The binder covered a β-sheet surface of molybdopterin-guanine dinucleotide biosynthesis protein B from an unclassified deltaproteobacterium, including an exposed strand, an adjoining hydrophobic face and the surrounding loops. All structures and outcomes here were computed, with binding predicted from a model's assessment of the interface rather than measured.

Target sequence: MSQEIPVLSIIGRQNSGKTTAVVNLVPLLKARGLTVATAKHTHHGYEMDTEGKDSWRHHQAGAAAVAVVGPTTGVLFIDRPADPLSTLRSGTAGAFDVILAEGFRSESYARVVCCPPGTSEPAEPRDATGAIALLVRECASEPTSPTPTFAADAAGFERLADLIVAWLGR

Starting binder (68 residues): SKRYAALFTHKGKKDGDILPLILKSEDGEELPVILRFKKKGNILTMRFEWYDENGKFMTLTIEKDLND

Initially, the binder's first strand and following loop made backbone hydrogen bonds along target residues Thr72 to Arg80. Its fourth and fifth strands covered target Val69, Leu76, Phe96 and Ile99. Each design below mutated the running best binder and was compared with it.

## Design 1: L31I

L31I was predicted to be tolerated, leaving the score about level. In the binder's third strand, leucine had touched target Ile78 and Arg80, whereas the β-branched isoleucine reached only Arg80. That Ile78 contact seemed dispensable, but the mutation was not kept.

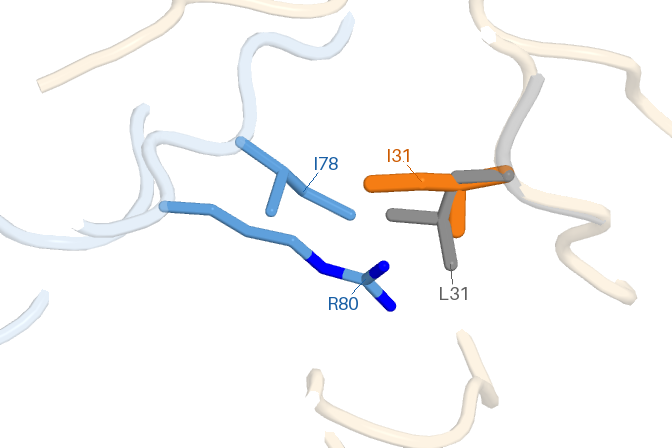
L31I beside target Ile78 and Arg80, with the old side chain gray, the new one orange and target residues blue. Each close-up shows one of several predicted models, with close polar atoms joined by dashes; the description keeps to bonds found in a majority of the models.

## Design 2: F8T/I62L

F8T/I62L was expected to be a stronger binder and became the running best. In the first strand, Thr8 gave up phenylalanine's packing against target Gly74 and Leu76, kept Val75 and added a side-chain hydrogen bond to the Gly74 backbone. In the fifth, Leu62 retained target Ala39 but lost Phe104 and Tyr109. The new hydrogen bond may have helped, although neither mutation was tested alone.

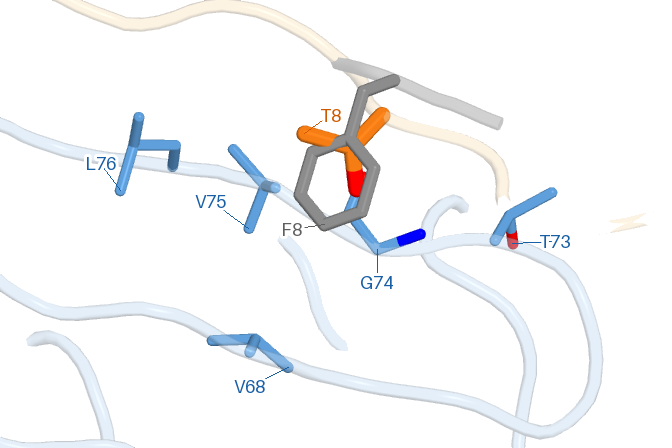
F8T with target Gly74, Val75 and Leu76.

## Design 3: Y4Q/D68L

The predicted effect of Y4Q/D68L was strongly negative, and the binder could not be placed reliably. First-strand Tyr4 had lain against target Arg80 while pairing with the Ile78 backbone. Terminal Asp68 had hydrogen-bonded to target Ser106, though near the like-charged Glu107. Losing either the aromatic ring or the polar contact could have been responsible.

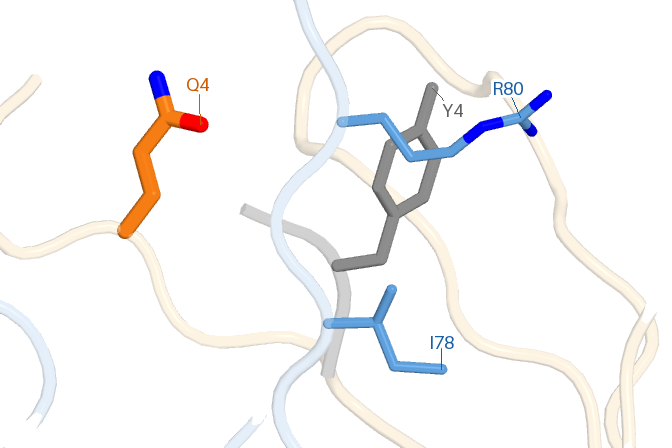
Y4Q laid onto the earlier design's pose, near target Ile78 and Arg80.

## Design 4: T9W/D65N

T9W/D65N was far inferior by the score and yielded no dependable complex. Thr9, ending the first strand, had hydrogen-bonded to the target Thr72 backbone, and fifth-strand Asp65 had contacted target Ser106 and Glu107. Tryptophan may have been too bulky for this turn, but its effect was not separated from that of asparagine.

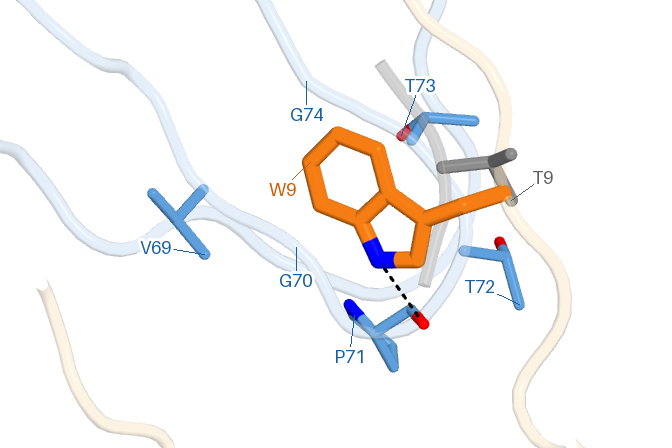
T9W beside the target segment from Val69 to Gly74.

## Design 5: L23M/E63W

L23M/E63W was predicted to be severely damaging, with the binding mode left uncertain. Second-strand Leu23 had rested on target Leu76 and Ile78. Fifth-strand Glu63 had lain against target Tyr109 and hydrogen-bonded to it through the backbone. Either the reshaped hydrophobic contact or the large indole might have disturbed the fit.

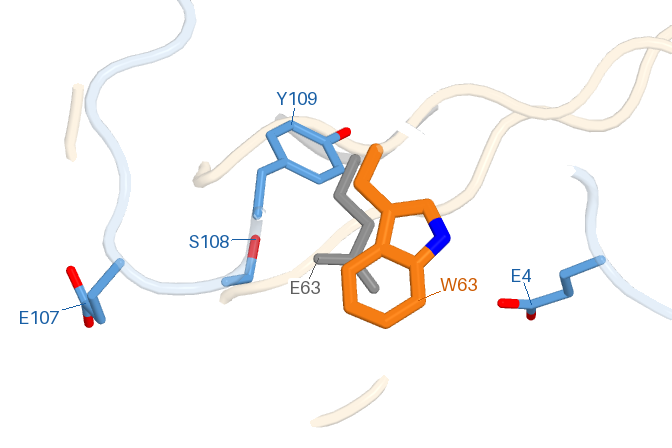
E63W near target Glu107, Ser108 and Tyr109.

## Design 6: E53D

E53D was predicted to be advantageous and was carried forward. In the loop after the fourth strand, glutamate had touched target Pro81 and hydrogen-bonded to Thr87. Aspartate instead formed a salt bridge with target Arg80, suggesting that the shorter side chain positioned its charge better. Another salt bridge appeared between binder Arg47 and target Glu4.

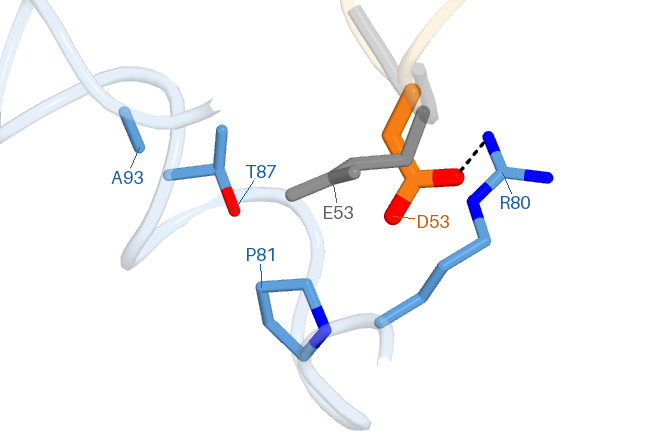
E53D among target Arg80, Pro81 and Thr87.

## Design 7: F48L

F48L was expected to be a much weaker binder, and no convincing arrangement emerged. Fourth-strand Phe48 had sat against target Leu76. Since leucine is also hydrophobic, the ring's size and shape probably mattered, either for filling the interface or for supporting the binder's fold.

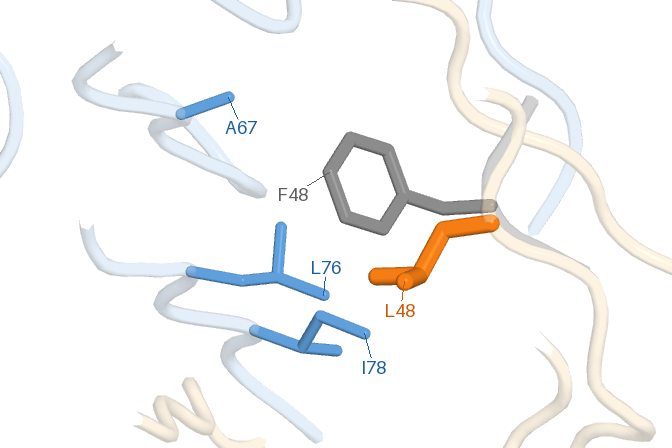
F48L laid onto the earlier design's pose, near target Ala67, Leu76 and Ile78.

## Design 8: E63P

For E63P, the predicted effect was strongly negative, without a trustworthy placement on the target. Besides its Tyr109 contacts, binder Glu63 had by now been hydrogen-bonding to target Ser106 and Ser108. Proline lacks both the carboxylate and a backbone NH, so it plausibly broke this network and distorted the strand.

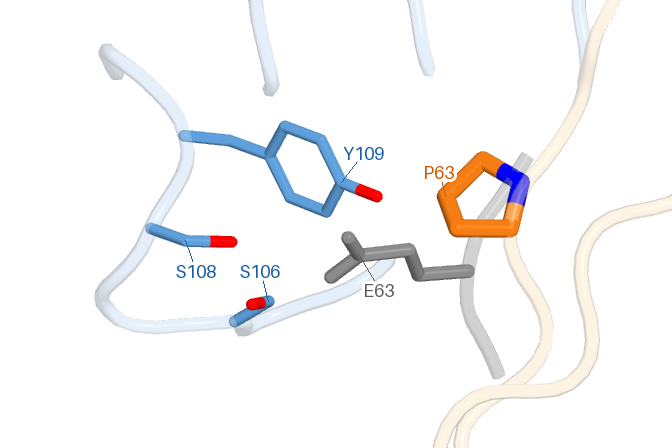
E63P with target Ser106, Ser108 and Tyr109.

## Design 9: L60M

L60M was superior by the score and became the running best. Fifth-strand leucine had reached only target Ile99, while methionine also touched Ala37 and Ala67. Its longer, flexible chain apparently filled the space above these small hydrophobic residues.

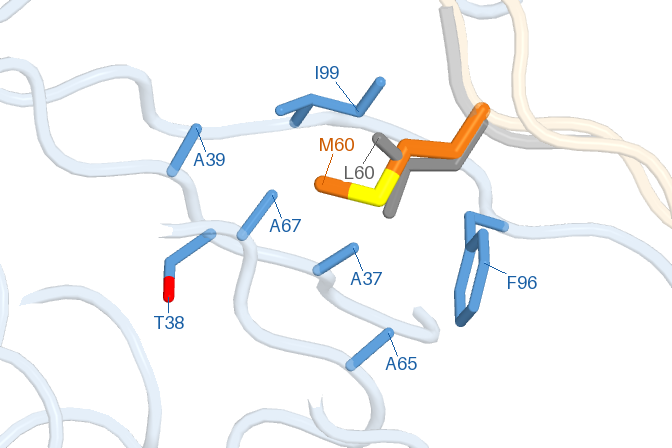
L60M facing target Ala37, Ala67 and Ile99.

## Design 10: A6G/M58F

A6G/M58F was predicted to be highly damaging. Gly6 kept the first strand's backbone bond to target Leu76. In the fifth strand, Phe58 retained methionine's contacts with target Gly94 and Phe96 but lost Ala95. Glycine may have loosened the strand, or the rigid ring may have suited the target loop poorly.

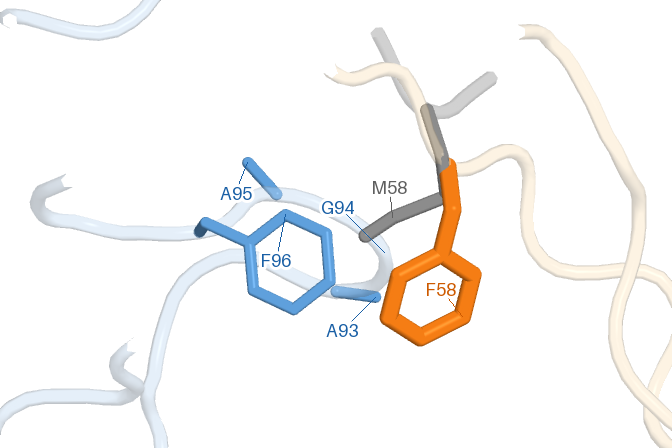
M58F against target Gly94, Ala95 and Phe96.

## Design 11: K11F

K11F was far inferior by the score. In the loop after the first strand, phenylalanine kept lysine's contacts with target Thr72 and added Val69, Thr73 and Gly74. However, binder Thr8 and Thr9 lost their side-chain hydrogen bonds to the target backbone. Accommodating the ring seemingly cost more than its packing returned.

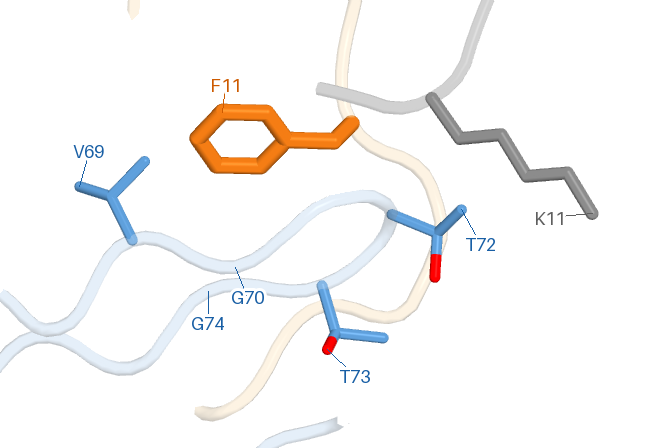
K11F near target Val69, Thr72, Thr73 and Gly74, with the old binder laid onto the new pose.

## Design 12: T8F/M60L

T8F/M60L, which restored two starting residues, was expected to be a weaker binder. Phe8 regained packing against target Gly74 and Leu76 but lacked threonine's extra hydrogen bond, and Leu60 no longer reached target Ala37 or Ala67. Given design 9, losing methionine probably explained at least part of the decline.

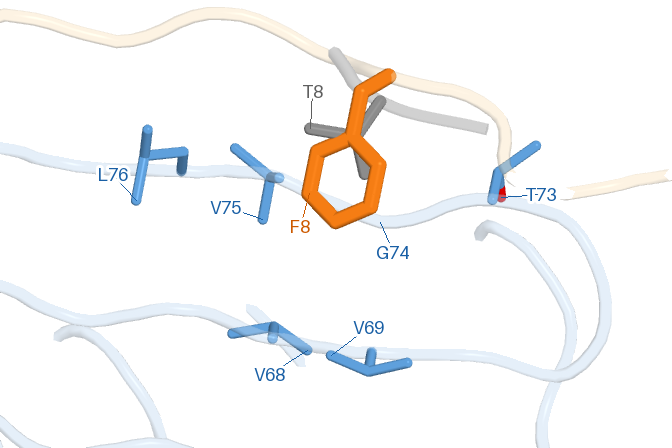
T8F alongside target Gly74, Val75 and Leu76.

## Design 13: A5S/F48Y

The predicted effect of A5S/F48Y was negative. First-strand Ser5 touched target Phe77 as alanine had, and Tyr48 added target Ala67 to its Leu76 contact. Meanwhile, binder Met60 lost target Ala37, and binder Leu62 lost a regained contact with Phe104. Either new hydroxyl may have been unfavorable in these nonpolar surroundings.

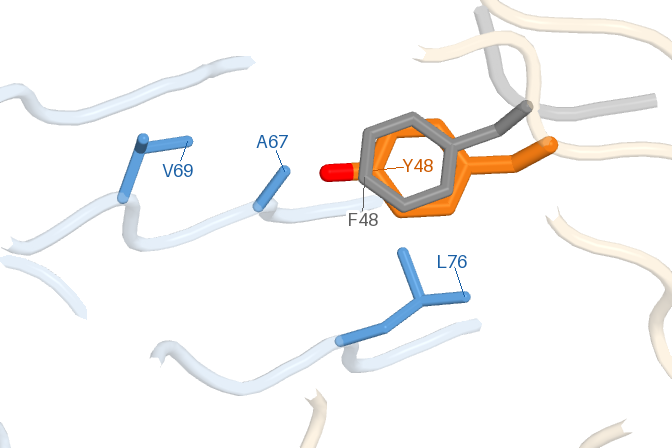
F48Y with target Ala67, Val69 and Leu76.

## Design 14: M58I/K64I

M58I/K64I was predicted to be advantageous and was adopted. Ile58 preserved the contacts with target Gly94, Ala95 and Phe96. Ile64 stayed on target Val69 but gave up lysine's His41 hydrogen bond and Pro71 contact. The contacts did not explain the gain, although isoleucine's preference for β-strands may have steadied the fifth strand.

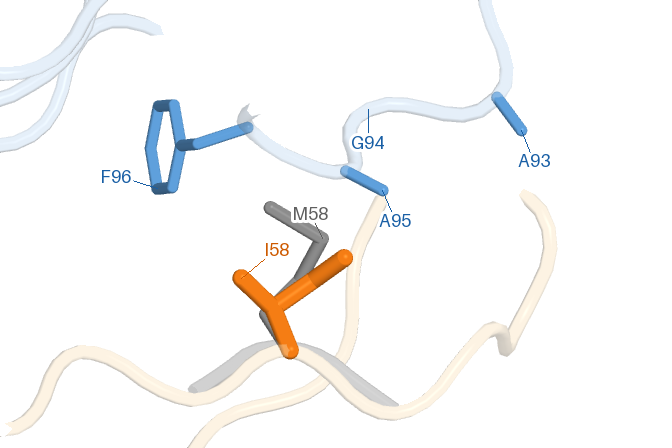
M58I beside target Gly94, Ala95 and Phe96.

## Design 15: H10F

H10F was expected to be a far weaker binder. This loop histidine had hydrogen-bonded to the backbone of target Gly70 and Pro71. Phenylalanine stayed on Thr72 and added Val69, Thr73 and Gly74, but could not make those bonds, and binder Thr8 lost its side-chain bond to Gly74. As with K11F, added packing apparently failed to offset lost polar contacts.

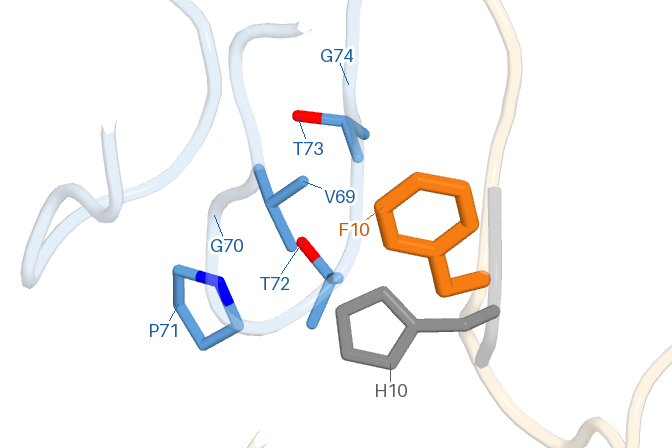
H10F at the target segment from Val69 to Gly74.

## Design 16: L7T/T8F

L7T/T8F was predicted to be tolerated, with essentially no change, and was not kept. Binder Leu7 had only grazed target Gly74 and Val75, whereas Thr7 settled against Val75. Phe8 exchanged threonine's extra hydrogen bond for packing against Gly74. Threonine at position 8 therefore appeared replaceable, at least alongside Thr7.

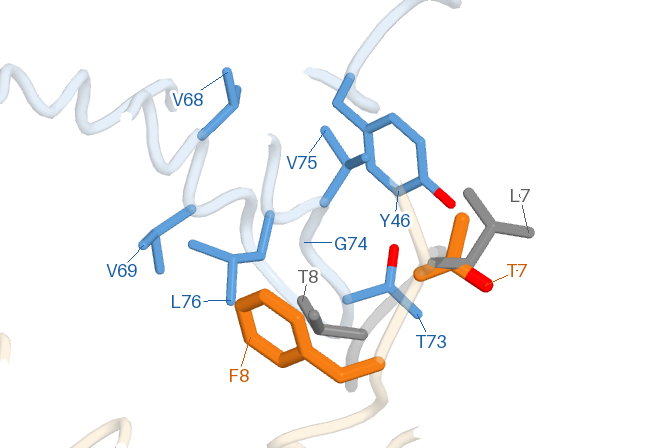
L7T/T8F with target Gly74, Val75 and Leu76.

## The overall best and the target's preferences

Design 14 was the overall best, carrying F8T/E53D/M58I/L60M/I62L/K64I. It was far superior to the starting binder by the score, and its interface was predicted with confidence.

Final sequence: SKRYAALTTHKGKKDGDILPLILKSEDGEELPVILRFKKKGNILTMRFEWYDDNGKFITMTLEIDLND

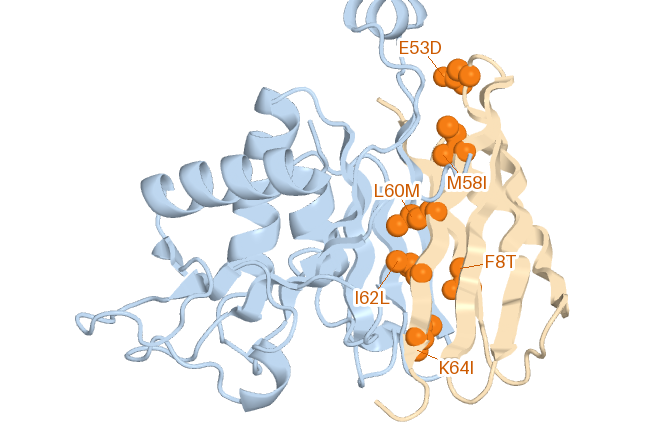
The final complex, with the target pale blue, the binder pale orange and side chains that differ from the start as orange spheres.

The predictions favored a binder strand paired along target Thr72 to Arg80, ending in polar residues, with Thr9 and His10 hydrogen-bonding to the target backbone. Position 8 accepted threonine or, in one context, phenylalanine. On the hydrophobic face, they favored binder Phe48 over target Leu76 and Met60 reaching toward target Ala37 and Ile99. Aliphatic Ile58, Leu62 and Ile64 also belonged to the preferred binder, though each was introduced only within a pair. At the margins, the predictions favored binder Asp53 opposite target Arg80 and Glu63 beside target Ser106, Ser108 and Tyr109.

The clearest mutations to avoid were phenylalanine at binder position 10 or 11, leucine at 48 and proline at 63. Extra hydrophobic contact was favored where it seemed to fill available space, and disfavored where it displaced hydrogen bonds around the target's Gly70 to Thr72 loop.